# An antibody Fv against a Cannabaceae LRR protein

A phenylalanine stands out from a loop near the N-terminus of this target, an LRR domain-containing protein from Cannabaceae. Beside it lie strands bearing aromatic side chains and a cluster of glutamates. All structures and outcomes here are predictions, with no affinity measurements behind them.

Target: MLHIGGQIPTFTRLTDEPLKHIKYLPNSTYIHLYQAYDGEQQHFEEDGFQTLKELLLGKLDGLKVVKIDRGALQLLEEFEVEDCLLMQEIPSNIEQLPSLKSLQIKDMPREFMAGLQPNTGSNYSKIKHITSVAIQ

Starting Fv: VH: EVQLQQFGAELVKPGASVKISCKASGYISLADYIDWVKQSHGKSLEWIGDIFFRRGETVYNQKFKGKATLTVDKSSSTAYMELRSLTSEDTAIYYCARRHFWRMDHWGQGTSVTVSS VL: DIVMTQSPSSLSVSAGEKVTMSCKSSQSLYISELKLNFLAWYQQKPGQPPKLLISGASDRYSGVPDRFTGSGSGTDFTLTISSVQAEDLAVYYCQNEIPGSITFGAGTKLELK

This is the structural model for those sequences.
Amino acid sequence: MLHIGGQIPTFTRLTDEPLKHIKYLPNSTYIHLYQAYDGEQQHFEEDGFQTLKELLLGKLDGLKVVKIDRGALQLLEEFEVEDCLLMQEIPSNIEQLPSLKSLQIKDMPREFMAGLQPNTGSNYSKIKHITSVAIQ
Amino acid sequence: EVQLQQFGAELVKPGASVKISCKASGYISLADYIDWVKQSHGKSLEWIGDIFFRRGETVYNQKFKGKATLTVDKSSSTAYMELRSLTSEDTAIYYCARRHFWRMDHWGQGTSVTVSS
Amino acid sequence: DIVMTQSPSSLSVSAGEKVTMSCKSSQSLYISELKLNFLAWYQQKPGQPPKLLISGASDRYSGVPDRFTGSGSGTDFTLTISSVQAEDLAVYYCQNEIPGSITFGAGTKLELK
Repeated sequence: MLHIGGQIPTFTRLTDEPLKHIKYLPNSTYIHLYQAYDGEQQHFEEDGFQTLKELLLGKLDGLKVVKIDRGALQLLEEFEVEDCLLMQEIPSNIEQLPSLKSLQIKDMPREFMAGLQPNTGSNYSKIKHITSVAIQ
Repeated sequence: EVQLQQFGAELVKPGASVKISCKASGYISLADYIDWVKQSHGKSLEWIGDIFFRRGETVYNQKFKGKATLTVDKSSSTAYMELRSLTSEDTAIYYCARRHFWRMDHWGQGTSVTVSS
Repeated sequence: DIVMTQSPSSLSVSAGEKVTMSCKSSQSLYISELKLNFLAWYQQKPGQPPKLLISGASDRYSGVPDRFTGSGSGTDFTLTISSVQAEDLAVYYCQNEIPGSITFGAGTKLELK
């Protein structure tokens, strides 16, 4: 399921790079993907997605990695990830997102969750600047 | 997880309106809707409509357009349904349910609305 | 509207028996973009709200015992309880899960002999 820009949800399954086709929607303010992708990588290309404020990645059974290039997602305020059982760590460049103020994490793998623990998590420094972090 | 609280009973007169509440507690996702469902005594479930929690966008079952109005107050995490021009046919239990994408996975206990003279 | 037809209207069984109940939709619930049938099953006990058992025709919801199995595709769906227990006595509803067009079946009542 794909929900874009305040529109009624559409039933679109994206293949190898699901947001590759969505990048031609420059006025999109939110993208919610749920069971809509079976590929291993989601790539937010350099300077891409300049109007996006909300991103949800849910139950993407094949997804292992989210790659965020420099200058992508500059206005992103809220990021939610849930039930992506092959995704073992948060996106490598998440600390470079200047507008991100809410991170919501639910039902992610043990290694993913362990990496975000204060004091012991290898990835905690990448999210410590975020105003609101909810981990379940 | 998410929990939805509804209050148990409303007794109302024909022709009046009633506004019933559904308070959400716990985590509310970016993709969460509140769906409203009618169950008359001895009858099946009827979908009334839904409301997108974050922005208040609504979709109604055509049967309930003009009967039901759905709203949300984000600051109190409370959804509302107003039923207008009540008749005895509106006597039912009204459930709210949290829908995460297409799954109605958490339901309130229901509010019993009784319309009698 | 998508009409959901459940059969039988009631079942009476002994504890430990296998039960099967049917749900048929007037239109296909399969969405090829998601490779998913938009069909849910609910259990409702007296005085309680419905509880989600199965979503996507066959996806058992968290905490639901594995004796509950959903199957079928397109327009024909089945809920199976492999070994009925006393706590399974309820009315079972199927639901078209397609957002904006949600409809429910009339229910199948499960009773213990």

Numbering is sequential along each chain; binder residues carry VH or VL, and unprefixed residues are the target's. Initially, VL surrounds that phenylalanine, F11. CDR-H3 covers M1 and Y34, while CDR-H1 and CDR-H2 face E54, E78 and E80. Each variant is compared with its parent, the best design so far.

## 1. VH R103→T and VL E33→D

This variant is likely on par with the parent, which stays. VH T103 gives up arginine's hydrogen bond and packing with Y34, and the shorter VL D33 only grazes T12 and R13. Those contacts appear dispensable here.

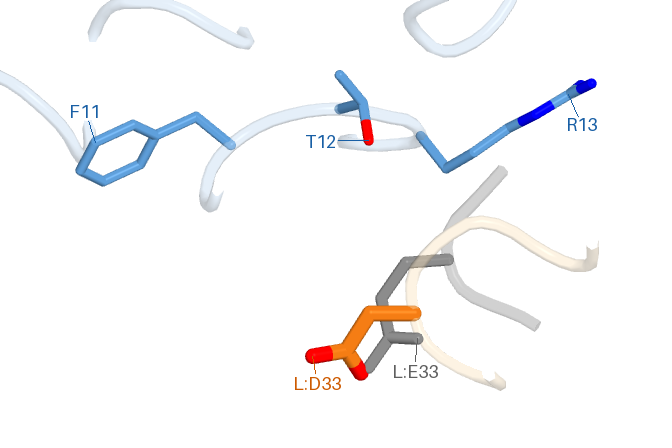
VL E33→D beside F11, T12 and R13, with the old side chain gray, the new one orange and the target blue. The close-ups each come from a single predicted structure, whose polar contacts are dashed; only those that persist from model to model count as bonds in the text.

## 2. VH F101→D and VL L34→M

With these substitutions, the binder is predicted to hold far less firmly, and no reliable pose emerges. VH F101 lies against M1, H32, Y34 and L56; VL L34 meets M1, F11, Q35 and A36. Burying aspartate in the phenylalanine's largely nonpolar patch is plausibly costly, though methionine may contribute.

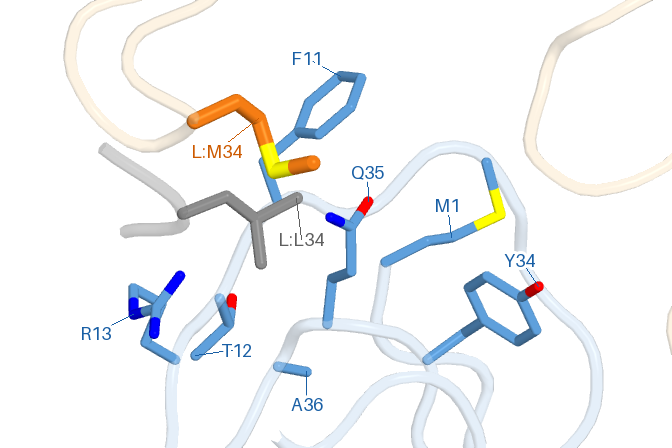
VL L34→M near M1, F11, Q35 and A36.

## 3. VH F101→L and VL L36→Y

The modelled hold loosens. VH L101 keeps Y34 but loses M1, H32 and L56, while VL position 36 only brushes Q35 with either side chain. This suggests that the patch needs a ring's breadth as well as hydrophobicity.

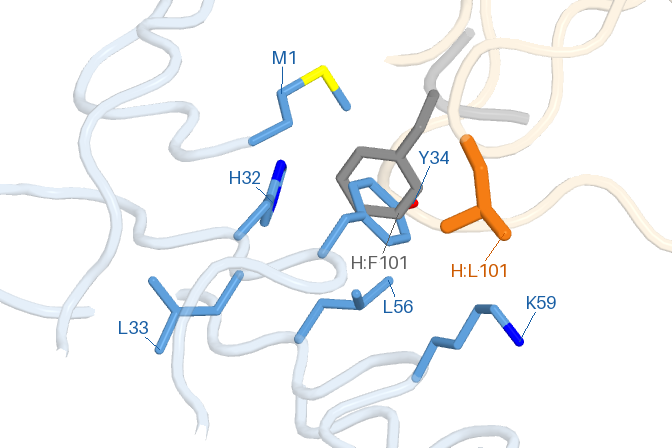
VH F101→L near M1, H32, Y34 and L56.

## 4. VH A31→F and VH Y33→F

This pair is expected to weaken binding sharply, leaving no dependable pose. In the parent, VH A31 skims H32 and L56, and VH Y33 skims H3 and P9. A ring replacing a methyl may crowd the strands, although the lost tyrosine hydroxyl could also matter.

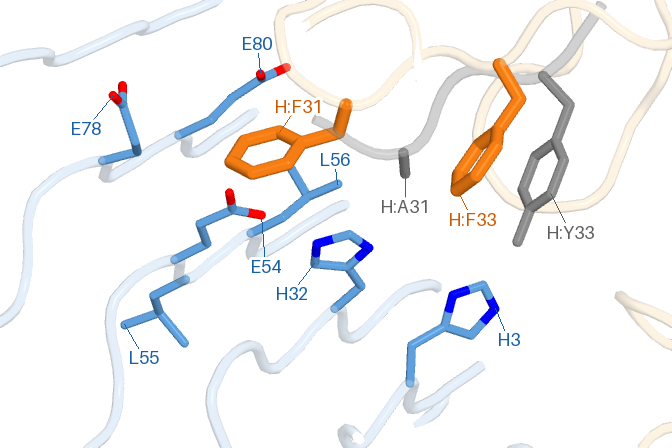
VH A31→F and Y33→F near H3, H32 and L56.

## 5. VH Y27→N and VL F38→L

This variant is likely a better binder and becomes the parent. VH N27 loses tyrosine's hydrogen bonds to E80 and Q104, but the neighbouring VH I28 backbone now bonds to Q104. VL L38 still meets F11, as phenylalanine did. These contacts do not clearly explain the gain.

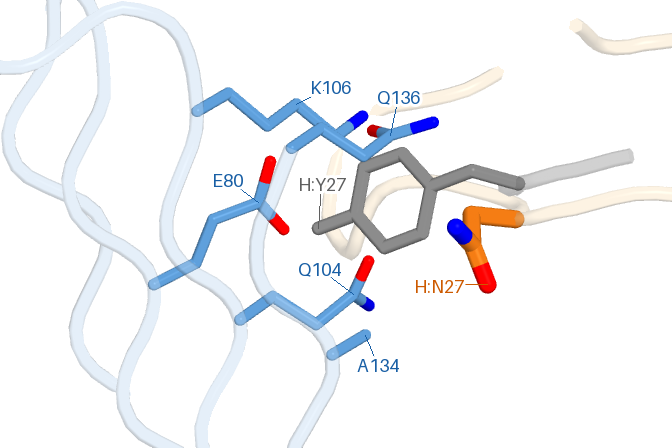
VH Y27→N near E80, Q104 and Q136.

## 6. VL L34→V and VL I98→M

The binder is predicted to hold just as firmly, so the parent stays. VL V34 retains leucine's contact with F11, VL M98 loses a marginal one, and VH W102 now reaches the ring. This edge seems to tolerate different nonpolar shapes.

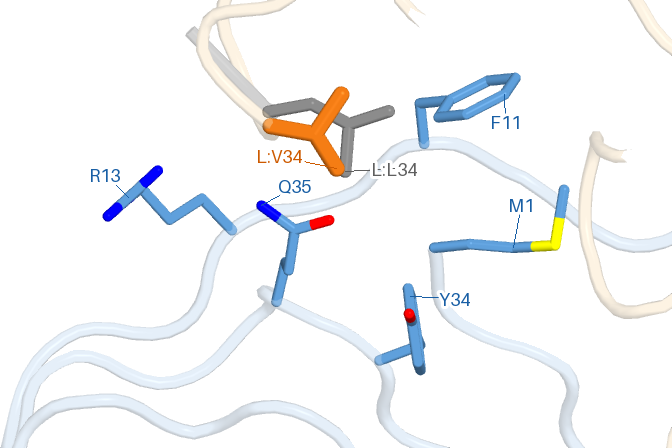
VL L34→V near M1, F11 and Q35.

## 7. VH L30→V and VH E57→N

The computed hold is essentially unchanged, and neither substitution is kept. VH V30 preserves leucine's packing against E54, L56, E78 and E80 and its backbone bond to E80, adding H32. VH N57 loses only glancing contacts with G6 and Y30. A smaller aliphatic residue apparently suffices at VH position 30.

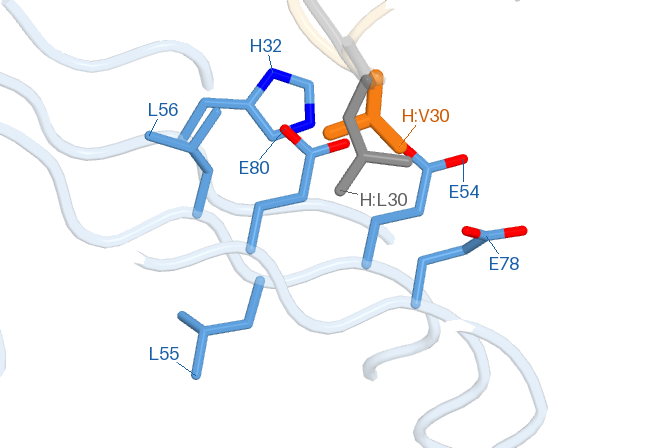
VH L30→V near H32, E54, L56, E78 and E80.

## 8. VH S29→E and VH R103→T

These substitutions are expected to weaken binding greatly, and the pose becomes uncertain. VH S29 hydrogen-bonds to E80, so glutamate would set one carboxylate against another. That is the likelier culprit, since variant 1 tolerates VH T103 and the loss of the Y34 bond.

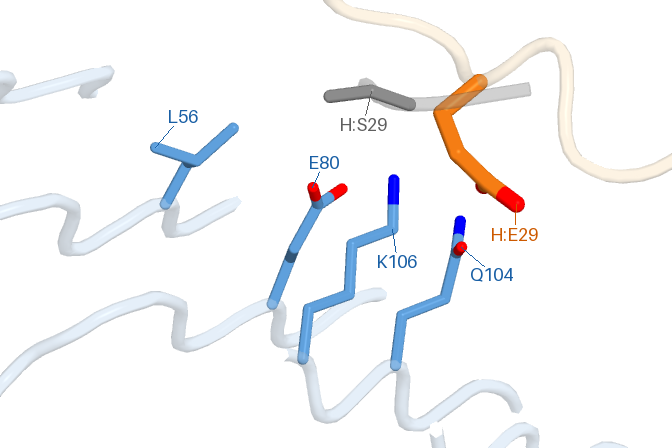
VH S29→E, laid onto the parent's pose, near E80, Q104 and K106.

## 9. VH L30→S and VH R103→Y

This is likely a much poorer binder, with no trustworthy pose. Serine offers little to cover L56 and the glutamate stems that VH L30 rests against. A tyrosine replacing VH R103 might also fit badly against Y34, and the two effects cannot be separated.

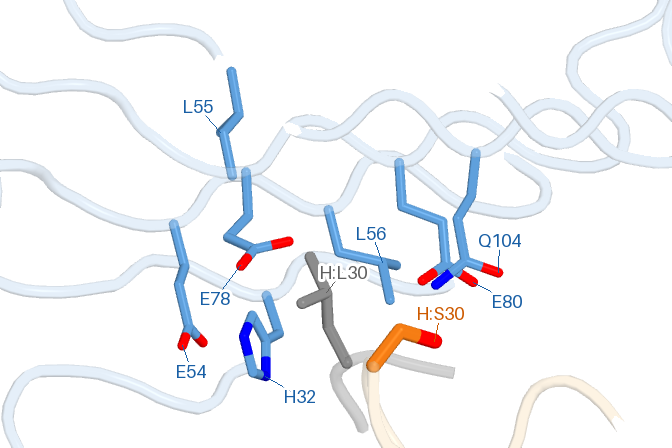
VH L30→S, laid onto the parent's pose, near E54, L56, E78 and E80.

## 10. VH L30→K and VH R54→K

The binder is predicted to hold far less firmly and finds no convincing pose. Lysines might seem suited to an acidic surface. However, VH L30 supplies nonpolar packing, and lysine may not reproduce the geometry of VH R54's salt bridges to E54 and E78. Positive charge alone seems insufficient.

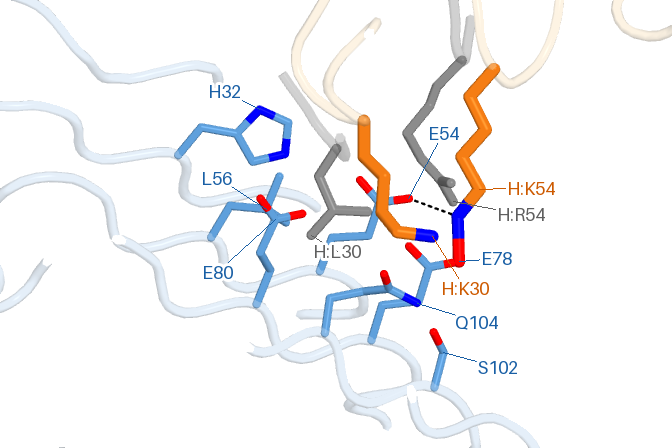
VH L30→K and R54→K near E54, L56, E78 and E80.

## 11. VH F52→W and VH R54→N

The modelled hold tightens, and both substitutions pass into the new parent. Where phenylalanine meets only H3, VH W52 spreads across H3, Y30, H32 and E54. VH N54 replaces the salt bridges to E54 and E78 with hydrogen bonds. The compact amide may make room for the indole while still satisfying the carboxylates.

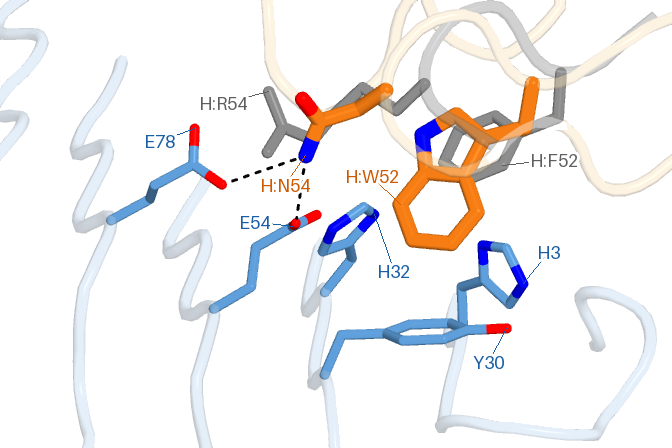
VH F52→W and R54→N near H3, Y30, H32, E54 and E78.

## 12. VL I31→D and VL E33→Y

This pair is expected to leave binding about as it is, so the parent stays. VL D31 loses F11, as do VL L34, L38 and P99. VL Y33 trades F11, T12 and R13 for M1, L2, L14 and A36. The new packing may compensate for the old.

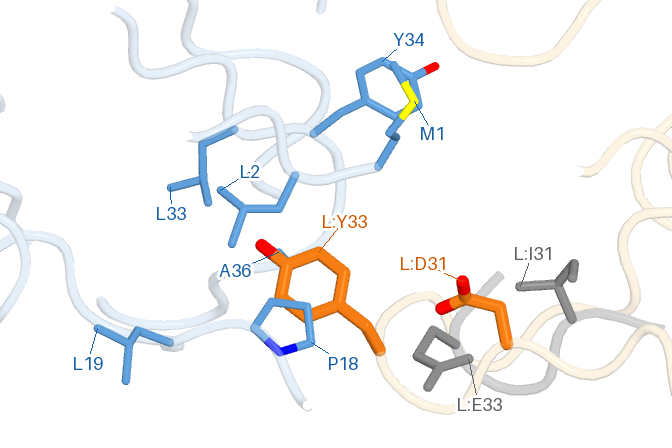
VL E33→Y and I31→D near M1, L2 and A36.

## 13. VH N27→Y and VL E97→Q

This variant is likely a better binder and takes over as parent. Unlike the loosely placed asparagine, VH Y27 hydrogen-bonds to E80 and Q104 and lies along Q104, K106, A134 and Q136. VH L30 exchanges L56 for F79 and Q104, and VH A31 settles against H32. VL position 97 has no persistent target contact before or after. The contacts point to tyrosine, but variant 5 improves while removing it, so context or the partner substitutions must matter.

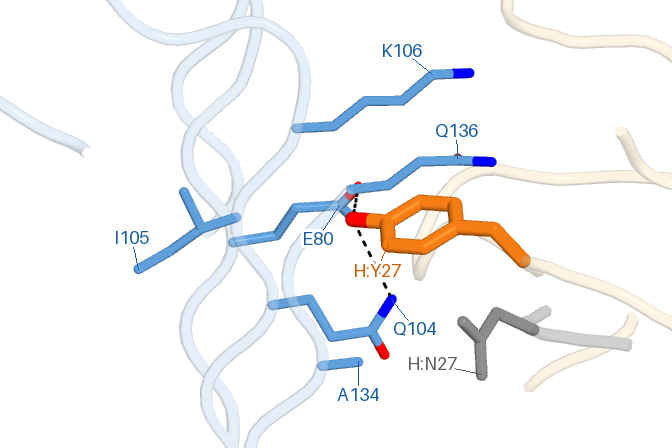
VH N27→Y near E80, Q104, K106, A134 and Q136.

## 14. VH W52→I and VL E33→D

The binder is predicted to hold less firmly. VH I52 abandons the tryptophan's broad footprint and merely brushes H32, while VH R55 loses its salt bridge to E78. VL D33 keeps glutamate's contacts and adds a hydrogen bond to the R13 backbone. As it is also tolerated in variant 1, the missing indole is the likelier cause.

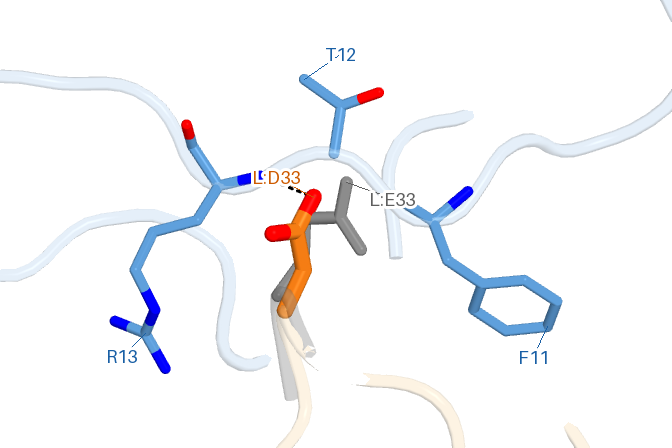
VL E33→D beside F11, T12 and R13.

## 15. VH I28→Q and VL E33→Q

The computed hold loosens. VH Q28 loses the backbone bond to Q104, and VH L30 slips from F79 and Q104 back to L56. VL Q33 leaves F11, T12 and R13 for T15. Since variant 12 tolerates losing those contacts, a shifted CDR-H1 is a plausible, unproven explanation.

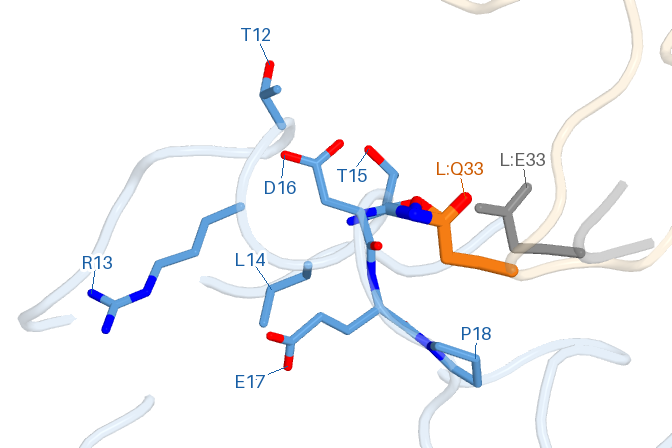
VL E33→Q near T12, R13 and T15.

## 16. VH N54→H and VH W102→M

These substitutions are expected to weaken binding severely. VH H54 bonds to E54 but no longer E78, and VH M102 keeps M1 while losing Y34 and Q35. CDR-H1 also sheds contacts with F79 and Q104. Either substitution could drive the loss.

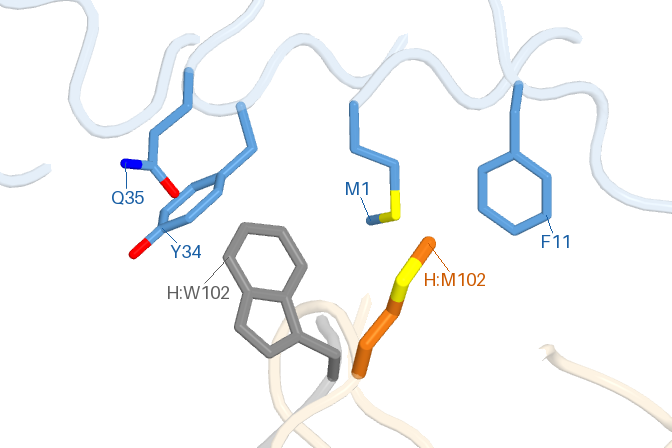
VH W102→M near M1, F11, Y34 and Q35.

## What the target wants

The best design is variant 13, confidently modelled and predicted to bind far better than the start. It carries VH F52→W and R54→N and VL F38→L and E97→Q, with VH Y27 restored.

Final Fv: VH: EVQLQQFGAELVKPGASVKISCKASGYISLADYIDWVKQSHGKSLEWIGDIWFNRGETVYNQKFKGKATLTVDKSSSTAYMELRSLTSEDTAIYYCARRHFWRMDHWGQGTSVTVSS VL: DIVMTQSPSSLSVSAGEKVTMSCKSSQSLYISELKLNLLAWYQQKPGQPPKLLISGASDRYSGVPDRFTGSGSGTDFTLTISSVQAEDLAVYYCQNQIPGSITFGAGTKLELK

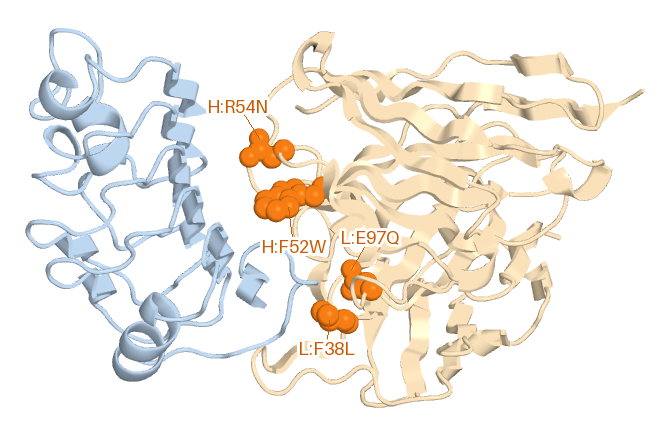
The final complex, with the target pale blue, the binder pale orange and side chains differing from the start as orange spheres.

Because substitutions come in pairs, individual preferences remain inferences. The predictions favor broad aromatics on the strands: VH W52 over H3, Y30 and H32, and VH F101 and W102 around M1 and Y34. At the glutamate cluster, they favor leucine or valine at VH position 30, small VH S29 bonding to E80, and VH N54 and R55 engaging E54 and E78. VH Y27 and I28 cover the Q104 edge in the best design. VL surrounds F11 mainly with nonpolar side chains, but tolerates more variation.

The predictions argue against an acid facing E80, serine or lysine at VH position 30, bulk at VH position 31, and smaller replacements for the aromatics at VH positions 52, 101 and 102.